# Design review: an antibody Fv against halobacterial CTP synthetase

The starting design is an antibody Fv set against helices, strands and loops of CTP synthetase from Halobacteria, of which the sequence below may be a single domain. All structures and binding outcomes here come from computation, with nothing measured in an assay.

Target: MSEESQPTRAIVAGPDADGLGEALENEGVDVTRLDGVISRPQLEEAGIVDADLYVLTDVGQATTIPIVCDLTDEIRTVVYTEDSIPEFVKAQLDIAVDPKLLTPAIVAEELLG

Starting design: VH: QVQLQESGPGLVKPSETLSLTCTVSGFSVSDYLLHWVRQAPGKGLEWLGVIDRYGYTDYNTPFTSRLTISVDTSKNQFSLKLSSVTAADTAVYYCAREFLGALGHWGQGTLVTVSS VL: EIVLTQSPDFQSVTPKEKVTITCRASQSVYKELHWYQQKPDQSPKLLIKHAKRLFSGIPSRFSGSGSGTDFTLTINSLEAEDAATYYCQQSDKWSYTFGQGTKLEIK

In silico complex, binder last:
């Protein structure tokens, strides 16, 4: 039991077209959003070292996964896309979810449970 | 509160069809991947099959000709039918809910005995 | 079909000892490996999901590790209530498969 627990912090990369970032916000998650070409300094400025979740919604930025894993040991990496995930990313990834399989509301709820 | 409960006949005659229903509460059957798993007495766990939110199924290879998994959204239930049973199909049958590959919620299981 | 092979099949253990159970997959399952505990006459209970993530309500003496083909479940200070059969399960591909089980008994 902890009355002083901090809210879950997530960094959501990409356009969030299927709404997982929004669903996380609805569950009370503190979401920082990054879009476009994402660099290591941008991840650091967004607070990746202290974040609980990194959510990638654009496989064009899949190389951020190795960068995130190099910056922190304790983050959960989640890819939320129907696109194919490159093999080198899949080997480092904690969770990959196809939006067609699970809705963003369900995914958000279960990630926080 | 998430709950799953298996129901159906506990005794089935050889060559007949085993039919079980899983009734769920605390979630909709249309939102999750739903599984059947069985365990013969004294043996390990055996995955039977899955149904997804669109009604697509996949069955463990030995059962593809005999197994049907279906869903009834209006009753919030999903079901298993296993045809042409033999004594080898005697087992405890479990329904389970998956999230991202892990079966986090299970029914209590129901023993089905195949015997004359 | 992805075959999961557990070791050992059976182990008699003393309370408070550290226990290690292994699961080896016939091909890479990445981190899609989960661990279950089943006590006599009970349903399986999820312990560890995705190789190392402790399921809600599970005591911290349980831990998991590994990726790819080699996975380990560890009980760091065995309690008498941990006498059970333990299964690994992969979810990289349908058909999901289970290991054959590891039975732990208390001396």
């Amino acid at each position: 039991m902890s009355e002083e627990s901090q809210p879950t912090r997530a960094i959501v990369a990409g356009p969030d077209a299927d709404g997982l970032g929004e669903a996380l916000e609805n569950e009370g998650v503190d979401v920082t959003r990054l879009d476009g070409v994402i660099s290591r300094p941008q991840l650091e400025e967004a607070g990746i070292v202290d974040a609980d979740l990194y959510v990638l919604t654009d496989v064009g930025q899949a190389t951020t996964i190795p960068i995130v894993c190099d910056l922190t040991d304790e983050i959960r990496t989640v890819v939320y896309t129907e696109d194919s995930i490159p093999e080198f990313v899949k080997a480092q990834l904690d969770i990959a979810v196809d939006p067609k399989l699970l809705t963003p509301a369900i995914v958000a709820e279960e990630l926080l449970g | 509160q998430v709950q799953l409960q298996e129901s159906g006949p506990g005794l089935v005659k050889p060559s007949e069809t085993l039919s079980l229903t899983c009734t769920v509460s605390g979630f909709s059957v249309s939102d999750y991947l739903l599984h059947w798993v069985r365990q013969a007495p004294g043996k390990g766990l055996e995955w039977l099959g899955v149904i997804d939110r669109y009604g697509y199924t996949d069955y463990n290879t030995p059962f593809t000709s005999r197994l049907t998994i279906s869903v009834d959204t209006s009753k919030n239930q999903f079901s298993l039918k296993l045809s042409s049973v033999t004594a080898a199909d005697t087992a405890v049958y479990y329904c389970a809910r998956e999230f991202l590959g892990a079966l986090g919620h299970w029914g209590q299981g129901t023993l089905v005995t195949v015997s004359s | 079909e992805i075959v999961l092979t557990q070791s050992p099949d059976f182990q008699s253990v003393t309370p408070k000892e550290k226990v290690t159970i292994t699961c080896r997959a016939s091909q890479s399952v990445y981190k899609e490996l989960h661990w279950y505990q089943q006590k006599p006459d009970q349903s399986p209970k999820l312990l560890i999901k995705h190789a190392k993530r402790l399921f809600s309500g599970i005591p911290s003496r349980f831990s998991g590790s590994g990726s790819g083909t080699d996975f380990t479940l560890t009980i760091n200070s065995l309690e008498a209530e941990d006498a059970a059969t333990y299964y690994c399960q992969q979810s990289d591909k349908w058909s999901y498969t289970f290991g054959q089980g590891t039975k732990l008994e208390i001396k």

Numbering is sequential along each chain. Binder residues are marked HC (heavy chain) or LC (light chain), and unmarked residues belong to the target.

HC Asp31 and HC Tyr32 rest against the target's helical Ile106. Nearby, Glu110 takes a hydrogen bond from HC Tyr32, a salt bridge from HC Arg97 and packing from HC Phe99. HC Tyr54 meets Lys100, and HC Leu100 meets Ile95.

LC Tyr30 lies across Glu87, Lys90 and Ala91, hydrogen-bonding to Glu87. Salt bridges join LC Lys31 to Asp94 and LC Asp92 to Lys90, while LC Arg53 sits against the similarly charged Arg76.

## 1. HC Asp31

The variant with tryptophan in place of HC Asp31 looks, in prediction, like a far worse binder than the baseline, which is the starting design. The aspartate rests on Ile106, and a bulky indole may not fit there, though the variant has no reliable pose to confirm this. The mutation is dropped.

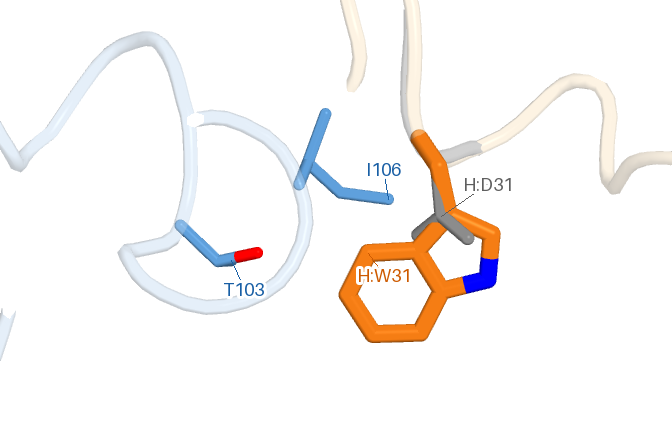
Tryptophan in place of HC Asp31, overlaid on the baseline pose near Thr103 and Ile106, with the old side chain gray, the new one orange and target residues blue. In every panel, a dashed line is a polar contact in that particular model; the discussion ignores those that don't recur across predictions.

## 2. HC Tyr32 and Phe99; LC Arg53

Incorporating phenylalanine in place of HC Tyr32, tryptophan in place of HC Phe99 and serine in place of LC Arg53 is predicted to reduce affinity sharply. The mutations remove the hydroxyl bonded to Glu110, enlarge the ring against it and shorten the side chain facing Arg76. The new contacts are uncertain, so any of these could be responsible. The baseline stays.

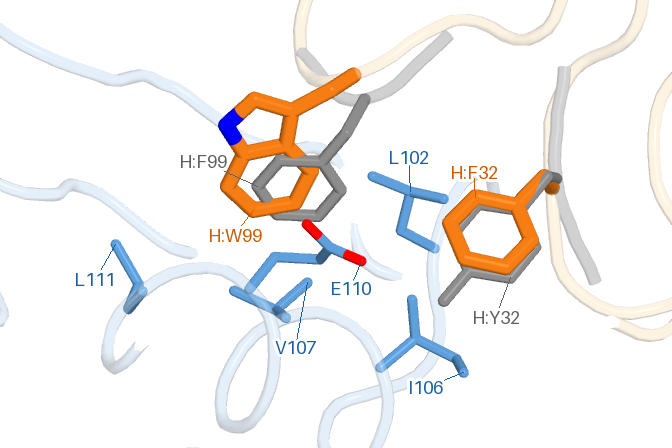
Tryptophan at HC 99 and phenylalanine at HC 32, with Ile106, Val107 and Glu110.

## 3. LC Tyr30 and Asp92

With glutamate in place of LC Tyr30 and tyrosine in place of LC Asp92, the binder's modelled hold on the target loosens greatly. No dependable pose emerges. Plausibly, the glutamate gives up aromatic packing and repels Glu87, while the neutral tyrosine cannot keep the salt bridge to Lys90. Neither is kept.

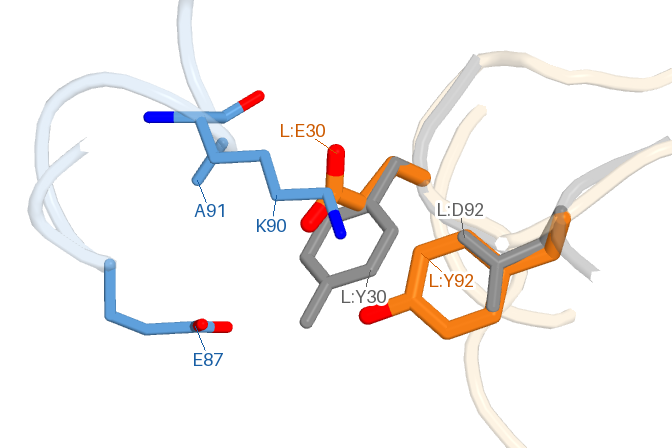
Glutamate at LC 30 and tyrosine at LC 92, overlaid on the baseline pose beside Glu87, Lys90 and Ala91.

## 4. HC Phe99; LC Lys31

Carrying lysine in place of HC Phe99 and leucine in place of LC Lys31, the binder is expected to attach much less firmly. Lysine could in principle pair with Glu110, but leucine forfeits the salt bridge to Asp94. The variant cannot be placed with confidence, and both mutations are discarded.

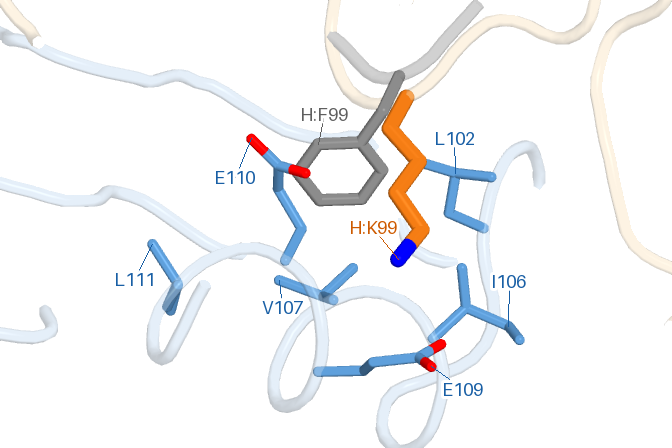
Lysine in place of HC Phe99, with Ile106, Glu109 and Glu110.

## 5. HC Tyr32, Leu33 and Arg53

The variant with phenylalanine in place of HC Tyr32, isoleucine in place of HC Leu33 and phenylalanine in place of HC Arg53 is predicted to be a far worse binder. It lacks the hydroxyl bonded to Glu110 and alters side chains that graze the loop around Leu101. Lost polar groups may matter, but the pose is too uncertain to tell. The baseline stands.

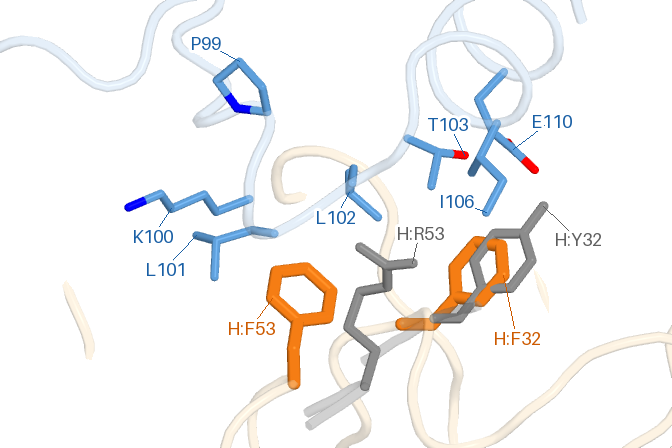
Phenylalanines at HC 53 and HC 32, with Lys100, Leu101, Ile106 and Glu110.

## 6. HC Tyr54 and Phe99; LC Arg53

Incorporating serine in place of HC Tyr54, glutamate in place of HC Phe99 and threonine in place of LC Arg53 leaves predicted affinity about the same. The serine loses contact with Lys100, and the glutamate packs against Glu110 despite their like charges. The threonine touches Arg76 without repelling it, although LC Lys49 now brings its own positive charge close. Gains and losses may cancel, and the baseline is retained.

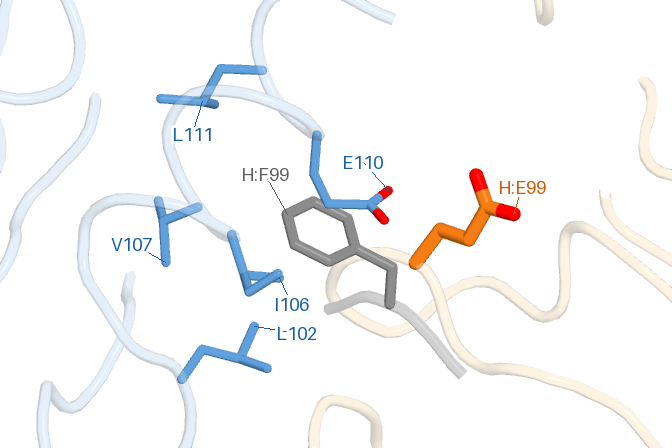
Glutamate in place of HC Phe99, with Val107, Glu110 and Leu111.

## 7. HC Arg53

With asparagine in place of HC Arg53, the computed hold loosens greatly, and the mutation is rejected. The arginine only brushes Pro99, Lys100, Leu101 and Thr103, yet replacing it leaves no trustworthy pose. Such light contacts do not explain the size of the loss, though the arginine's reach or charge may matter.

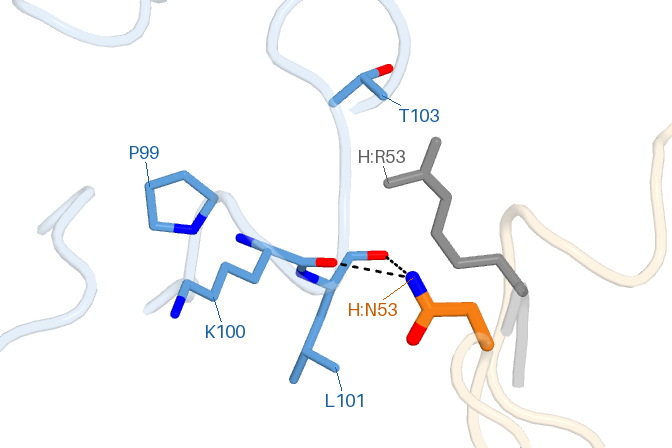
Asparagine in place of HC Arg53, with Pro99, Lys100, Leu101 and Thr103.

## 8. HC Leu33, Tyr54, Phe99 and Leu100

Carrying valine in place of HC Leu33, glutamate in place of HC Tyr54, histidine in place of HC Phe99 and tryptophan in place of HC Leu100, the binder is predicted to attach far less firmly. Side chains facing Leu101, Lys100, Glu110 and Ile95 all change at once. With the new arrangement unresolved, no single cause stands out, and none is kept.

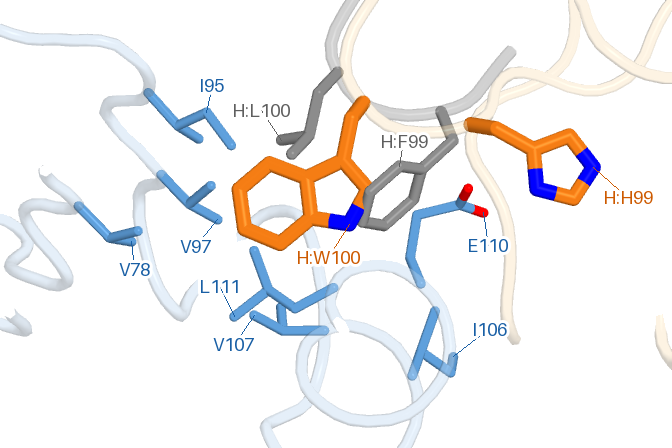
Tryptophan at HC 100 and histidine at HC 99, with Ile95, Val97 and Glu110.

## 9. HC Gly55 and Phe99

The variant with leucine in place of HC Gly55 and glutamine in place of HC Phe99 looks, as modelled, like a far better binder. Glutamine keeps the packing against Glu110 and adds a hydrogen bond to it, a natural pairing of neutral amide and carboxylate. HC 55 makes no lasting target contact before or after. The new bond is a plausible explanation, but the leucine could act indirectly. Both mutations enter the baseline.

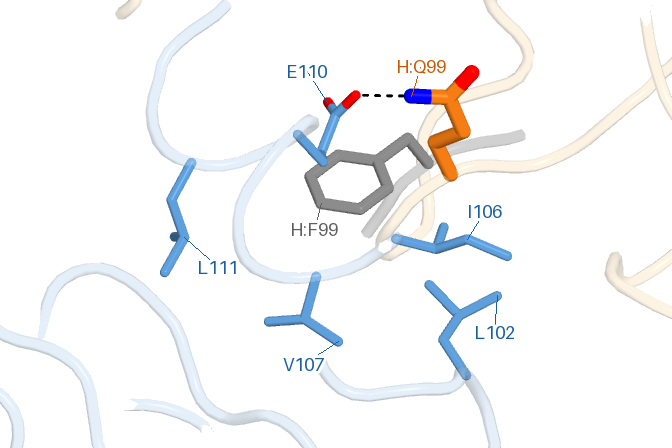
Glutamine in place of HC Phe99, with Ile106, Glu110 and Leu111.

## 10. HC Asp31 and Tyr54; LC Tyr30 and Arg53

Incorporating threonine in place of HC Asp31, aspartate in place of HC Tyr54, leucine in place of LC Tyr30 and serine in place of LC Arg53 is expected to reduce affinity severely. The rings against Lys100 and the Glu87 helix disappear, as does the arginine that now bonds to the Gly113 backbone. These losses may add up, though no credible pose shows how. The baseline stays.

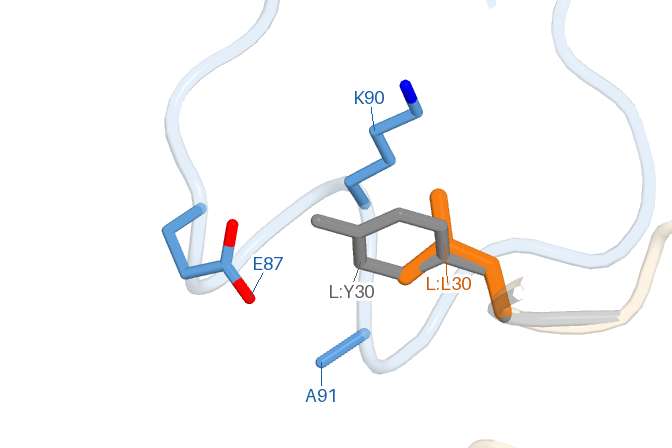
Leucine in place of LC Tyr30, overlaid on the baseline pose beside Glu87, Lys90 and Ala91.

## 11. HC Tyr32; LC Arg53

With asparagine in place of HC Tyr32 and glycine in place of LC Arg53, the predicted hold loosens. Asparagine only skims Ile106, where the ring packs in the baseline. Glycine ends the repulsion with Arg76 but also loses the packing there and the bond to Gly113. Lost contact probably outweighs the charge relief, and neither mutation is adopted.

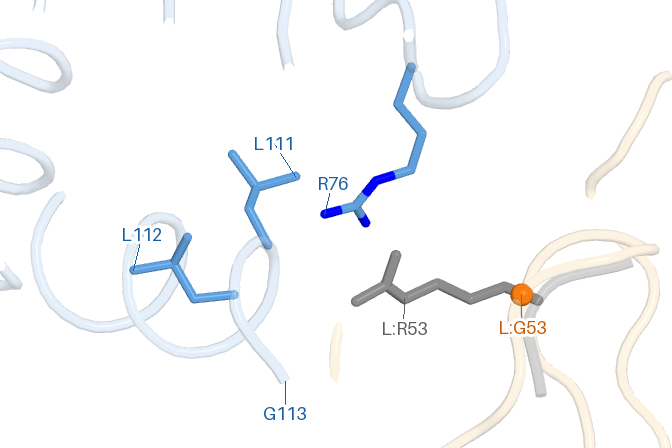
Glycine in place of LC Arg53, with Arg76, Leu111 and Gly113.

## 12. LC Lys31

Carrying arginine in place of LC Lys31, the binder is predicted to attach more firmly. Arginine preserves the packing and salt bridge with Asp94 and adds a hydrogen bond to the Gln92 backbone. Its broad guanidinium group probably helps by serving both partners at once. Elsewhere, HC Arg53 settles against Leu101. This variant becomes the baseline.

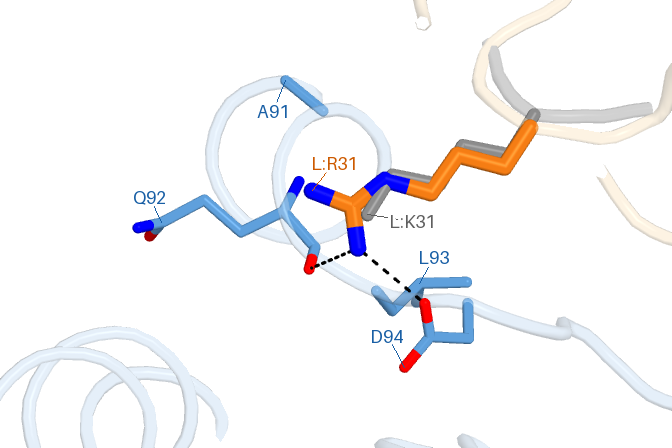
Arginine in place of LC Lys31, with Gln92, Leu93 and Asp94.

## 13. HC Asp31; LC Arg53

The variant with tyrosine in place of HC Asp31 and glycine in place of LC Arg53 is computed to be a worse binder. Tyrosine still meets Ile106, but glycine abandons Arg76 and the backbones of Leu111 and Gly113. HC Arg53 also loses its packing against Leu101 and Leu102, while HC Tyr32 gains a bond to Glu109. The glycine, shared with variant 11, is a suspect, although untested alone. Both mutations are dropped.

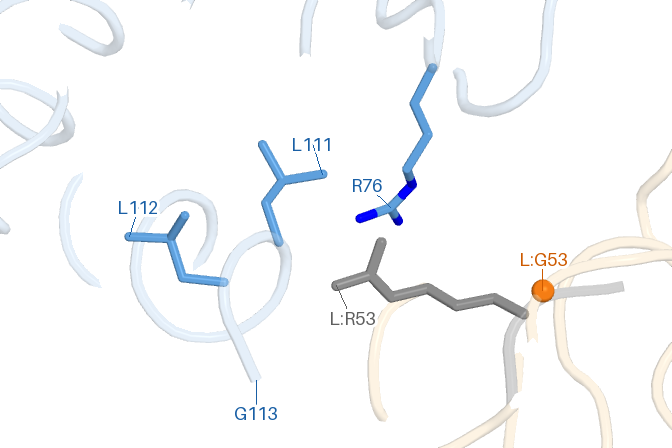
Glycine in place of LC Arg53, beside Arg76 and the stretch from Leu111 to Gly113.

## 14. HC Gln99; LC Arg31 and Arg53

Incorporating tyrosine in place of HC Gln99, phenylalanine in place of LC Arg31 and leucine in place of LC Arg53 is predicted to cut affinity steeply. The amide bonded to Glu110 goes, and the nonpolar LC replacements cannot reproduce the Asp94 salt bridge or the arginines' bonds to the target backbone. Lost polar pairing is a likely cause, but the pose is unreliable. The baseline stands.

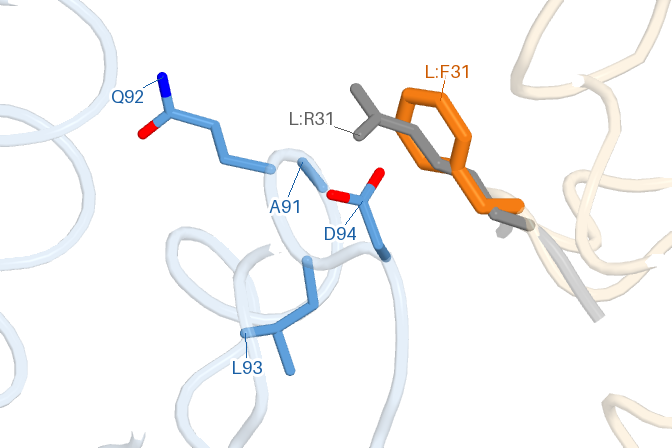
Phenylalanine in place of LC Arg31, with Gln92, Leu93 and Asp94.

## 15. LC Arg53, Lys93 and Tyr96

With threonine in place of LC Arg53, glycine in place of LC Lys93 and tryptophan in place of LC Tyr96, the modelled hold tightens. Threonine gives up the bonds to Leu111 and Gly113 but stays against Arg76, exchanging repulsion for a hydrogen bond, although LC Lys49 now lies near that positive charge. The HC Gln99 bond shifts to the backbone of Glu110, and the HC Leu100 backbone gains a bond to the same residue.

LC 93 and LC 96 make no stable target contact before or after, but may help indirectly, so threonine cannot take sole credit. All three join the baseline.

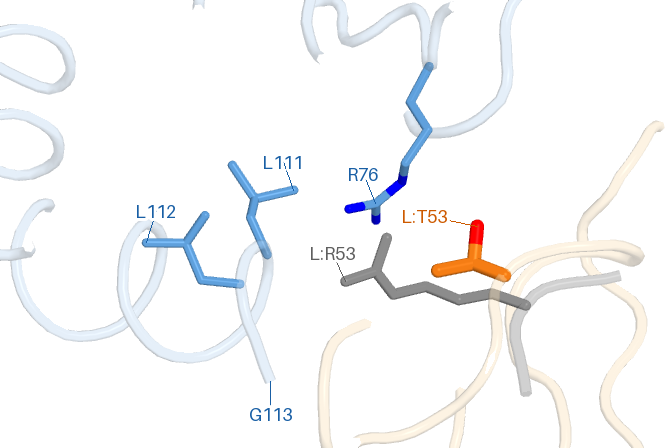
Threonine in place of LC Arg53, with Arg76, Leu111 and Gly113.

## 16. HC Tyr56; LC Glu32, Phe55 and Ser95

Carrying aspartate in place of HC Tyr56, alanine in place of LC Glu32, histidine in place of LC Phe55 and proline in place of LC Ser95, the binder is expected to attach more firmly. The contacts do not explain the gain. Histidine only grazes Gly113, where phenylalanine packs, and the other new residues have no persistent target contact. LC Lys49 leaves the like charge of Arg76 but loses a bond to the Glu110 backbone, and LC Asp92 loses its salt bridge to Lys90. All four mutations are kept.

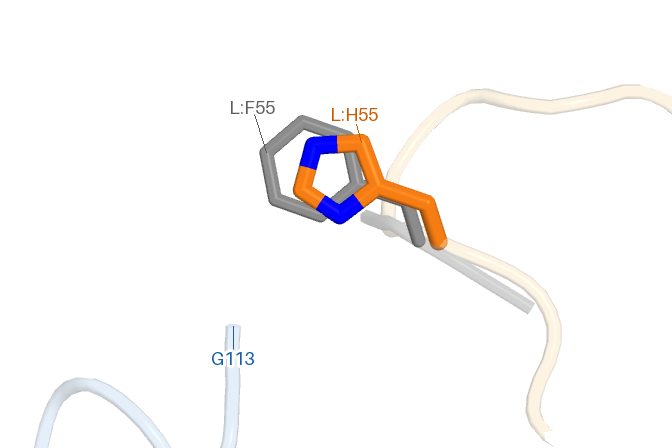
Histidine in place of LC Phe55, with Gly113.

## The resulting design and what the target wants

Variant 16 is the best overall, with a confidently modelled interface and far better predicted binding than the start. It carries HC Leu55, Asp56 and Gln99, together with LC Arg31, Ala32, Thr53, His55, Gly93, Pro95 and Trp96.

Final design: VH: QVQLQESGPGLVKPSETLSLTCTVSGFSVSDYLLHWVRQAPGKGLEWLGVIDRYLDTDYNTPFTSRLTISVDTSKNQFSLKLSSVTAADTAVYYCAREQLGALGHWGQGTLVTVSS VL: EIVLTQSPDFQSVTPKEKVTITCRASQSVYRALHWYQQKPDQSPKLLIKHAKTLHSGIPSRFSGSGSGTDFTLTINSLEAEDAATYYCQQSDGWPWTFGQGTKLEIK

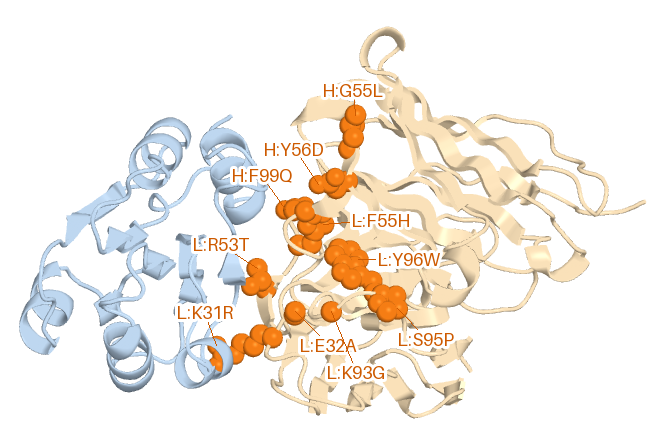
The whole final complex, with the target pale blue, the binder pale orange and side chains that differ from the start as orange spheres.

The predictions favor a heavy chain that combines packing with hydrogen bonds along the Ile106–Leu111 helix: aspartate at HC 31 and tyrosine at HC 32 against Ile106, with glutamine at HC 99 and leucine at HC 100 against Glu110. On the adjoining loop, they favor a long arginine at HC 53, bonded to the Lys100 and Leu101 backbones, and tyrosine at HC 54 against Lys100.

In the light chain, they favor tyrosine at LC 30 for Glu87 and Lys90, and arginine at LC 31 for Asp94 and the Gln92 backbone, with LC Lys52 also pairing with Asp94. At LC 53, a small neutral threonine that still reaches Arg76 appears suitable.

The clearest things to avoid are tryptophan at HC 31 and asparagine at HC 53, each strongly disfavored alone. Glycine at LC 53, nonpolar residues at LC 31 and loss of the tyrosines at HC 32 or LC 30 are also disfavored, though that evidence comes only from combined mutations.